The target is a PIN domain-containing protein from Burkholderiaceae. Its site is mostly helical, with a nonpolar patch of methionine, leucine, isoleucine, valine and alanine side chains bordered by charged residues, many of them arginines.

Target sequence: MRLAFDRFTVVLDACVLFPMFTRDVLLTFADHGFYNPRWSDRIHAEWMANLISRLDERGTTGDAAARIDSVRRAIDRAFPDALVQNVPPDSQAVLPVDPKDRHVAMTAIATRADAIVIFNLKDFAADHLGRELAIEVIHPDSFVRDLIDLNEKRAVGAFRELRARKRNPPWESDELIERARRAGLLQVAAWLEVEDVRRLL

We start from a 75-residue minibinder with two helices joined by a long loop: DRRRRRRRRRRLLELFSNAWDLLDFILDNLDDNGGDFASYLSDDSDSDDDDDDDDKFQAAIARFYSYLDELEALA

Here is the predicted structure of the unmutated complex.
């Protein structure tokens, strides 16, 4: 028996929320009912700190933090059930995880998540989390590709909506495919390139 | 009520997507050491004018912040 889309719960790490195309894909798929995203205040703080630091390197503002915080608030308003509060301190169960990332694993435990989506699987002791806690650690390319396999028609609809949002400049399907490739979503890009799929985009 | 919440989410995602594209462009130009902030700005003049490049970069940042203002007002 397959899990229902609306019950599959996934923690999104800061590293998948920072890259803008990967974030767009993941949040668009969540909006189309493929899974339920989860994150924490610390996950927000990590992608925000990276972004604020990058903007500050050019001397552009004293208010970058306030501006980026408005994005965080809008994301939480768009996905009001995603914020996991009161994440407990590290337990023995997460010790094999790299210390800087243990809070993400604790977030997954606290919310009883089915998976964690991250780019760098080495940091998360994937075999340990899967075997001991039944938490899958998965790369965003593989994750989205698995969601596509669950319902290709809905996946086409999600990518069409994502592409249709682009206004300056408007995107063609080839731009969507190239952005997926640049983002390291190579299996996703390969699926989008299939003629029967590309034609529907 | 659920329809209203979905409509609001779609509007928020639209604003995110356009703001993120602009930010992605900005960050790509920061990260690429061979990066083509100059080629984006056209390089057929005789020199890279650092003041002119900074002005265009600041304009991109200002437009990004304008999207964020719209996002806050919608929310």
């Amino acid at each position: 028996m397959r899990l229902a889309f609306d019950r599959f719960t996934v923690v999104l790490d800061a590293c998948v929320l920072f890259p803008m195309f990967t974030r767009d894909v993941l949040l668009t798929f969540a909006d189309h009912g493929f899974y339920n995203p989860r994150w924490s205040d610390r996950i927000h703080a990590e992608w925000m700190a990276n972004l604020i630091s990058r903007l500050d390197e050019r001397g552009t503002t004293g208010d970058a933090a306030a501006r980026i915080d408005s994005v965080r608030r809008a994301i939480d308003r768009a996905f009001p059930d995603a914020l996991v509060q009161n994440v407990p301190p590290d337990s023995q169960a997460v010790l094999p995880v790299d210390p800087k990332d243990r809070h993400v694993a604790m977030t997954a435990i606290a919310t009883r998540a089915d998976a964690i989506v991250i780019f760098n699987l080495k940091d998360f002791a994937a075999d340990h989390l899967g075997r001991e806690l039944a938490i899958e650690v998965i790369h965003p390319d593989s994750f989205v590709r698995d969601l596509i396999d669950l319902n290709e028609k809905r996946a086409v609809g999600a990518f069409r909506e994502l592409r249709a949002r682009k206004r300056n400049p408007p995107w063609e399907s080839d731009e969507l495919i190239e952005r997926a490739r640049r983002a390291g979503l190579l299996q996703v890009a390969a699926w989008l390139e299939v003629e029967d799929v590309r034609r529907l985009l | 009520d659920r329809r209203r919440r979905r409509r609001r989410r779609r509007r928020l995602l639209e604003l995110f997507s356009n703001a993120w594209d602009l930010l992605d462009f900005i960050l790509d130009n920061l990260d690429d050491n061979g990066g083509d902030f100059a080629s984006y700005l056209s390089d057929d003049s005789d020199s890279d004018d650092d003041d002119d490049d900074d002005d265009k970069f600041q304009a991109a940042i200002a437009r990004f912040y304008s999207y964020l203002d719209e996002l806050e007002a919608l929310a």

All structures and outcomes here are computed rather than measured, and each change in binding reflects how a structure prediction model rates that variant's interface. Each step mutates the best design so far, and only improvements are carried forward.

If you change S to T at position 17 in this binder, predicted binding to the target goes down. S17, in the first helix, hydrogen bonds to the target's D24 and K166 and rests against its R165. Threonine keeps the hydroxyl, yet the model can no longer place the binder with confidence. A likely reason is that this polar spot has little room for an added methyl group. S17 stays.

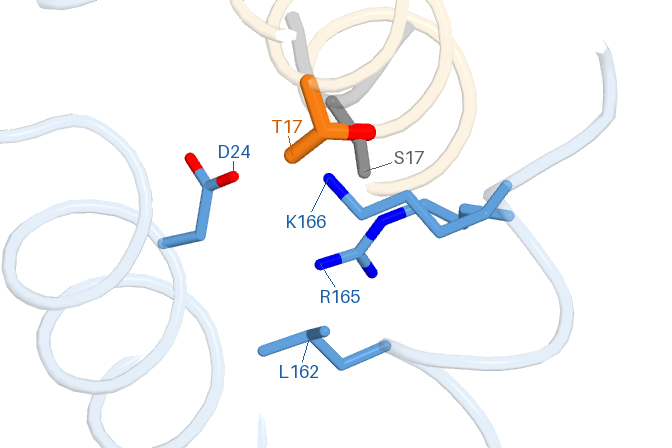
S to T at position 17, with the old side chain in gray, the new one in orange, and target residues D24, L162, R165 and K166 in blue. Dashes in these pictures mark polar contacts in a single prediction; the text follows the consensus of the predictions, so the two can differ.

If we introduce W to F at position 20, what we see is steady predicted binding. Both rings reach from the first helix to the target's M20, R23 and V71, so the smaller aromatic appears to do much the same job. With nothing gained, W20 remains.

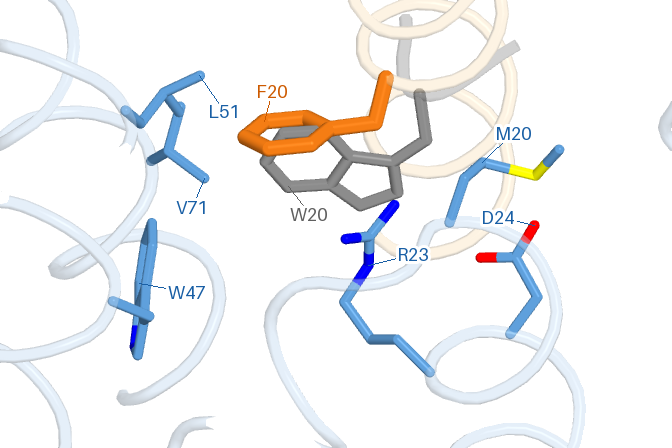
W to F at position 20, among target residues M20, R23, D24, W47, L51 and V71.

Let's talk about F to D at position 64. It is predicted to hurt binding. F64, in the second helix, lies against the target's I68, and the aspartate variant has no reliable docked arrangement. Taking a charge out of water and putting it beside a hydrocarbon side chain is costly, which probably explains the loss. We keep F64.

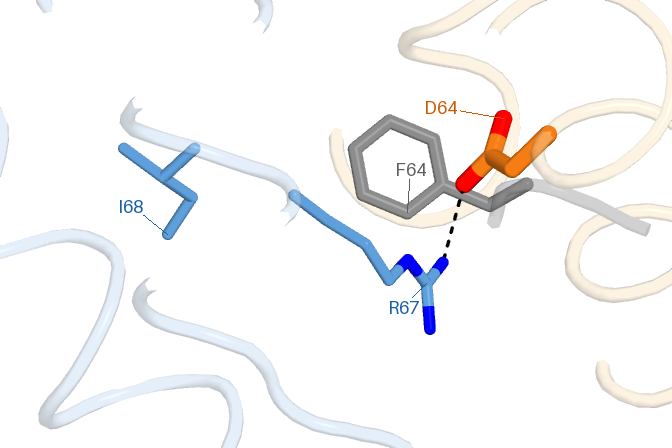
F to D at position 64, beside target residues R67 and I68.

As far as predicted binding goes, R to L at position 9 is detrimental. R9, in the first helix, forms a salt bridge with the target's D31, hydrogen bonds to the backbone of its A78 and touches its F79. With leucine, the binder's placement becomes uncertain. Leucine can make neither polar interaction, and the starting design may depend on them, so the mutation is dropped.

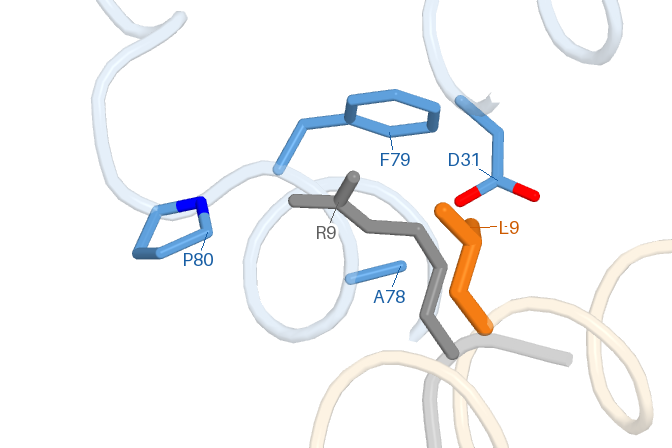
R to L at position 9, with target residues D31, A78, F79 and P80.

If you change A to R at position 19, modelled binding goes down. A19 is in the first helix but has no consistent partner on the target, and the variant cannot be docked confidently, so the contacts don't explain this result. A long, charged side chain might disturb the binder's own packing. Alanine stays.

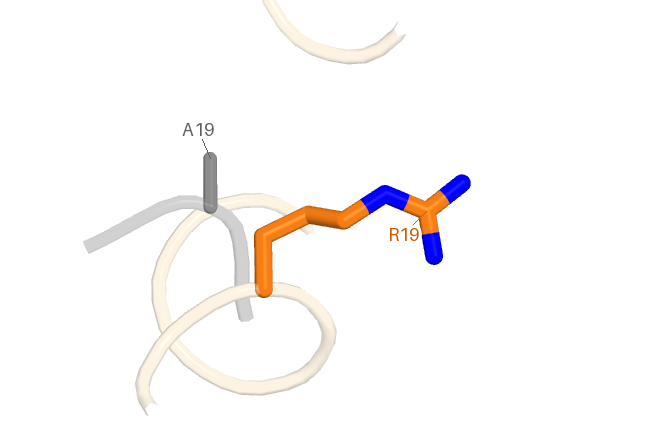
A to R at position 19, with no target residue close enough to draw.

If we introduce F to L at position 16, what we see is much tighter predicted binding. F16, in the first helix, touches the target's A74 and I75, while leucine keeps both and adds V71. The whole binder also shifts: its L12 now meets the target's R77, and its L23 and L27 meet the target's L55. In exchange, binder S17 stops packing against target R165, and binder L68 leaves target V71.

My reading is that leucine fits this nonpolar helix surface better than a broad, rigid ring does, letting its neighbors settle in. The L16 variant becomes the best design so far.

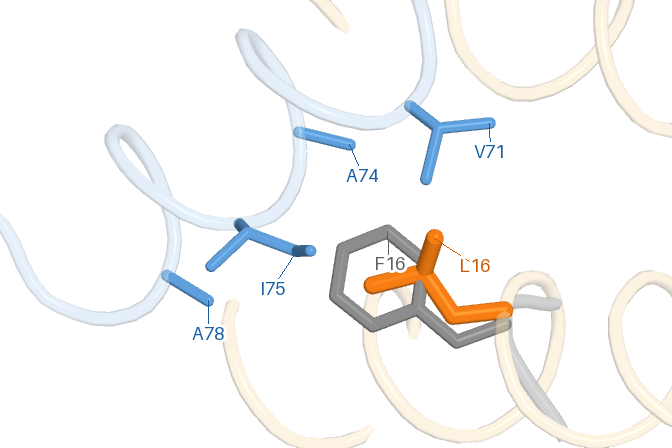
F to L at position 16, with target residues V71, A74, I75 and A78.

Let's talk about G to I at position 35 together with D to V at position 44. The pair is predicted to hurt binding badly. Both sit in the binder's loop, where G35 only grazes the target's C15, P19 and F119, and D44 just brushes its R54. After the change, the model finds no convincing way to seat the binder. Two beta-branched, greasy residues could restrict the shapes the loop can take, but we can't assign blame to either one. Neither is kept.

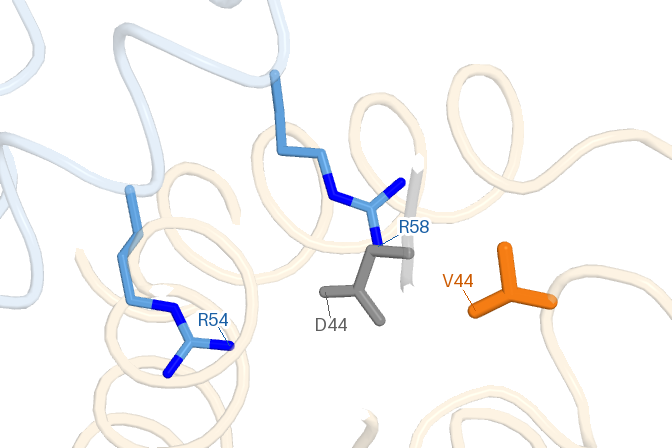
D to V at position 44, with the variant laid onto the earlier design's pose near target residues R54 and R58.

As far as predicted binding goes, L to Q at position 22 is beneficial. The leucine, in the first helix, has no lasting contact with the target, whereas glutamine's amide hydrogen bonds to the backbone of the target's N168. Binder Y67 also gains a hydrogen bond to N168, and binder S17 and N18 settle against target R165 and R167, respectively. Some packing is lost, including binder L13 against target R165.

Loops often leave backbone groups free to bond, so a polar side chain plausibly helps secure this target loop in a way leucine cannot. Q22 is carried forward with L16.

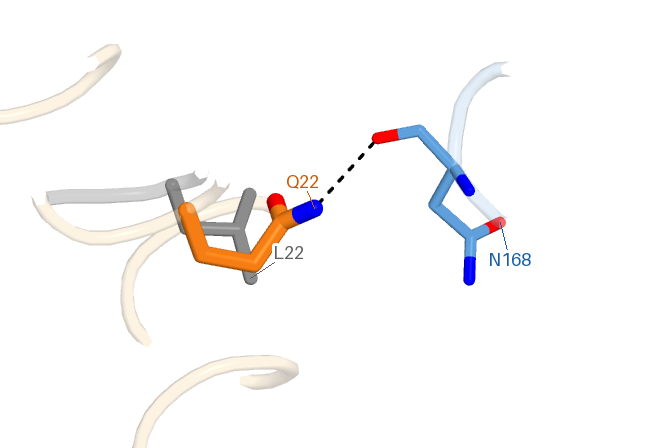
L to Q at position 22, next to target residue N168.

If you change S to W at position 17 and R to Q at position 63, predicted binding goes down sharply. Tryptophan lies against the target's D24, L27 and R165 but gives up serine's hydrogen bonds to D24, R165 and K166. In the second helix, Q63 loses the contact that arginine makes with target N168. Binder L16 also comes away from target V71 and A74. Along with the threonine result, this suggests that position 17 needs to be small and polar, although the mutation at 63 may share the blame. Both are discarded.

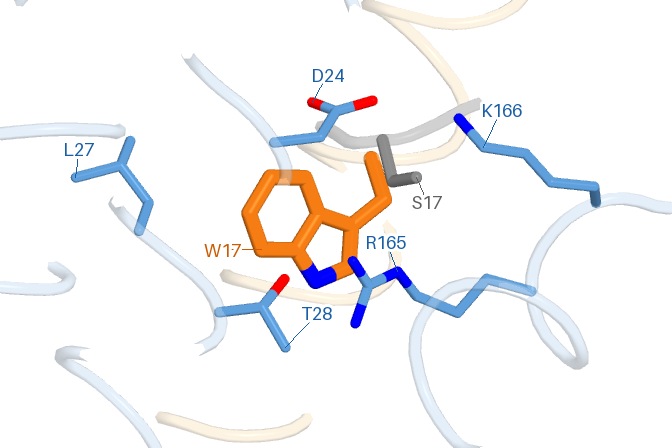
S to W at position 17, with target residues D24, L27, T28, R165 and K166.

If we introduce Y to W at position 65, the model expects looser binding. Y65, in the second helix, touches the target's T61 and R67 and hydrogen bonds to the T61 backbone. Tryptophan keeps R67 and picks up target A64, but lets go of T61. Binder L16 again loses target V71 and A74, so the bigger ring may disturb the fit elsewhere, despite some new contacts. Y65 stays.

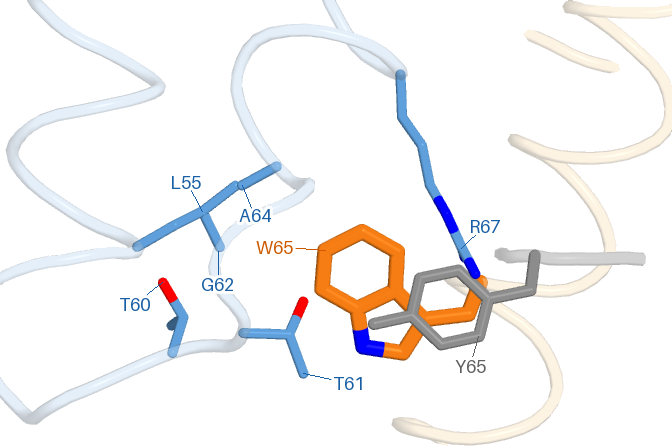
Y to W at position 65, with target residues including T60, T61, A64 and R67.

Let's talk about D to Y at position 21 combined with A to L at position 75. Together they are predicted to help binding. D21, in the first helix, makes a salt bridge with the target's K166. Tyrosine trades that for broad contact with the target loop at K166, R167, N168, P169 and W171, with hydrogen bonds to W171 and the P169 backbone. At the binder's C-terminus, A75 touches only target R77, while leucine covers R73, A74 and R77 and hydrogen bonds to R77 through its own backbone.

The binder shifts again. Its W20 gains the target's W47 and a hydrogen bond to the F18 backbone, while its R10 and E14 lose their salt bridges to target E161 and R167. Wider packing seems to outweigh the lost charge pairs, and it helps to remember that lysine and arginine have long hydrocarbon stems for a ring or a leucine to lie on. Neither mutation is tested alone, so the credit belongs to the pair, and both join the best design so far.

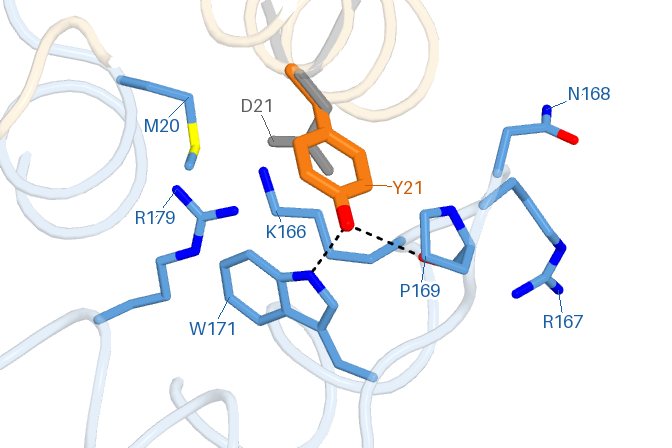
D to Y at position 21, with target residues including K166, R167, N168, P169 and W171.

As far as predicted binding goes, R to I at position 9 is neutral. Isoleucine still touches the target's A78 but loses the salt bridge to its D31, while elsewhere binder S17 regains a backbone hydrogen bond to target K166. Compare this with leucine, which hurts at the same position in the starting design. The improved interface may rely less on that salt bridge, though both the side chain and the background differ between the two steps. R9 is retained.

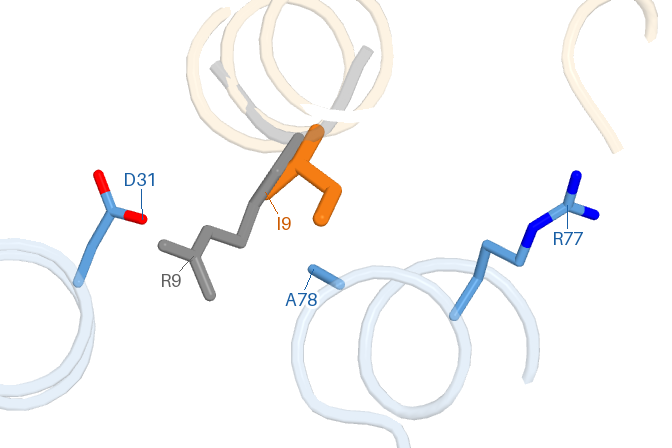
R to I at position 9, with target residues D31, R77 and A78.

If you change Y to E at position 40, predicted binding stays put. Neither side chain at this loop position keeps up any contact with the target, so the added negative charge presumably finds no partner among its many arginines. The mutation is not adopted.

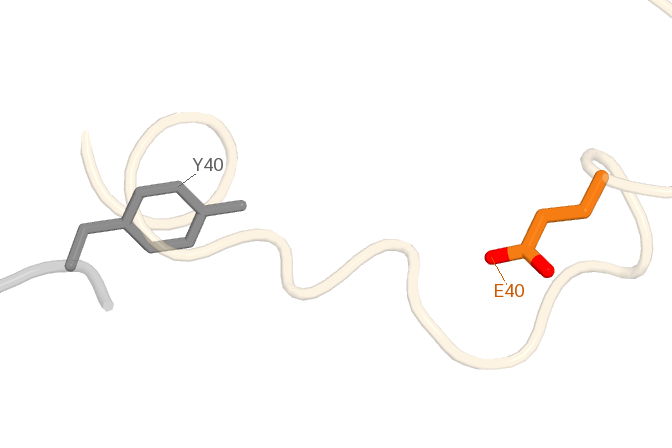
Y to E at position 40, with the old binder laid onto the new pose and no target residue close enough to draw.

If we introduce F to Q at position 37 and Y to F at position 40, what we see is essentially unchanged predicted binding. These loop residues do not engage the target before or after, which fits the previous step. The best design so far stays as it is.

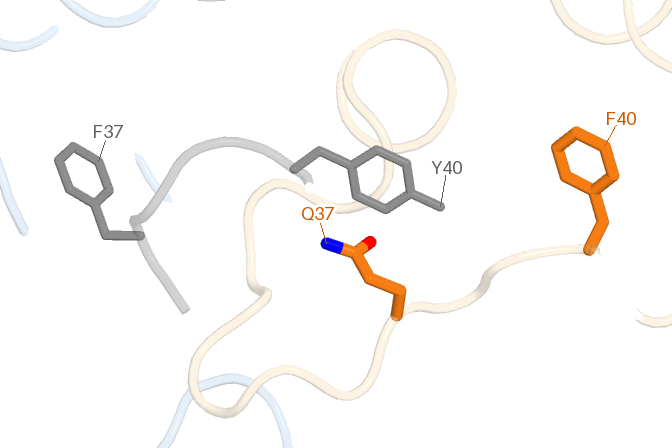
F to Q at position 37 and Y to F at position 40, with the old binder laid onto the new pose and no target residue near enough to show.

Let's talk about L to Y at position 68. It hurts modelled binding. L68, in the second helix, leans on the target's R67, and tyrosine keeps that contact while reaching target S70. However, binder D69 and E72 both lose their salt bridges to R67. The larger ring may push that arginine away from its acidic partners, and new salt bridges from binder R10 apparently don't compensate. We keep leucine.

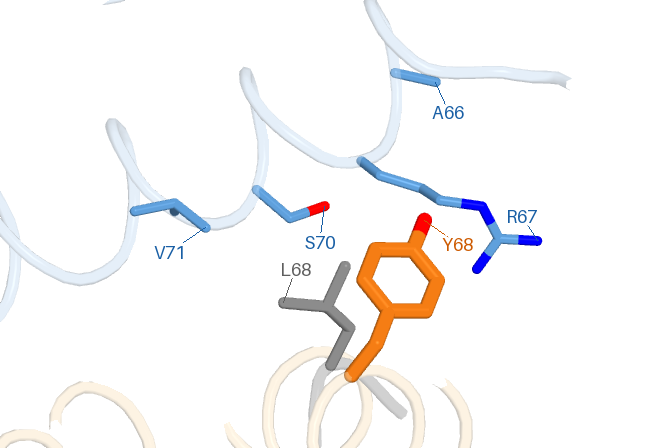
L to Y at position 68, with target residues A66, R67, S70 and V71.

As far as predicted binding goes, L to V at position 27 is neutral. The binder's L27, late in the first helix, touches the target's R54 and L55, and the shorter valine reaches only R54. That loss may be minor, or it may be offset by a new contact between binder I61 and target T60. Leucine stays.

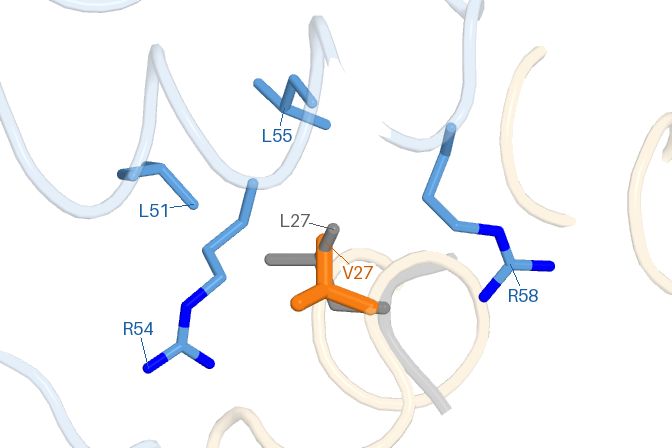
L to V at position 27, with target residues L51, R54, L55 and R58.

The best design overall carries F to L at position 16, D to Y at position 21, L to Q at position 22 and A to L at position 75. It is predicted to bind far better than the start, and the model is confident in its interface.

Final sequence: DRRRRRRRRRRLLELLSNAWYQLDFILDNLDDNGGDFASYLSDDSDSDDDDDDDDKFQAAIARFYSYLDELEALL

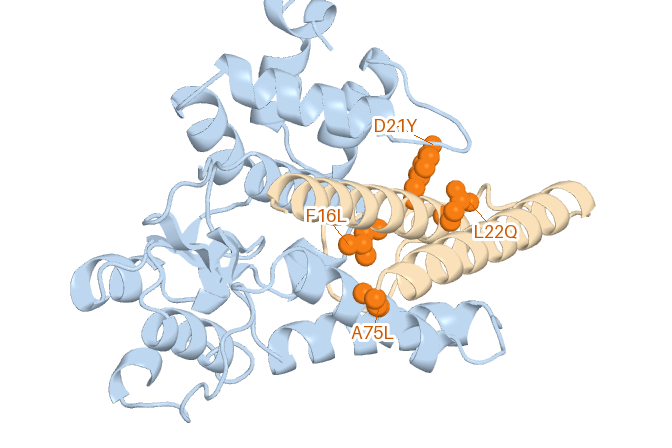
The whole final complex, with the target in pale blue, the binder in pale orange and the side chains that differ from the start as orange spheres.

So what does this target want? The predictions favor a first helix that covers the nonpolar patch with well-fitted side chains: leucine rather than phenylalanine at binder position 16, against target V71, A74 and I75, and an aromatic at 20. Beside these, they favor a small serine at 17, bonding to target D24 and K166. The target loop from K166 to W171 is best engaged with glutamine at binder position 22 and tyrosine at 21, the latter tested only alongside leucine at 75. In the second helix, they favor keeping F64, Y65 and L68, with the acidic D69 and E72 paired to target R67.

The predictions argue against extra bulk at binder positions 17, 65 and 68, arginine at 19, aspartate at 64, and the pair of branched nonpolar residues at 35 and 44. Arginine is the safer choice at 9, although the improved design tolerates isoleucine. Positions 27, 37 and 40 accept the mutations tried with little predicted effect.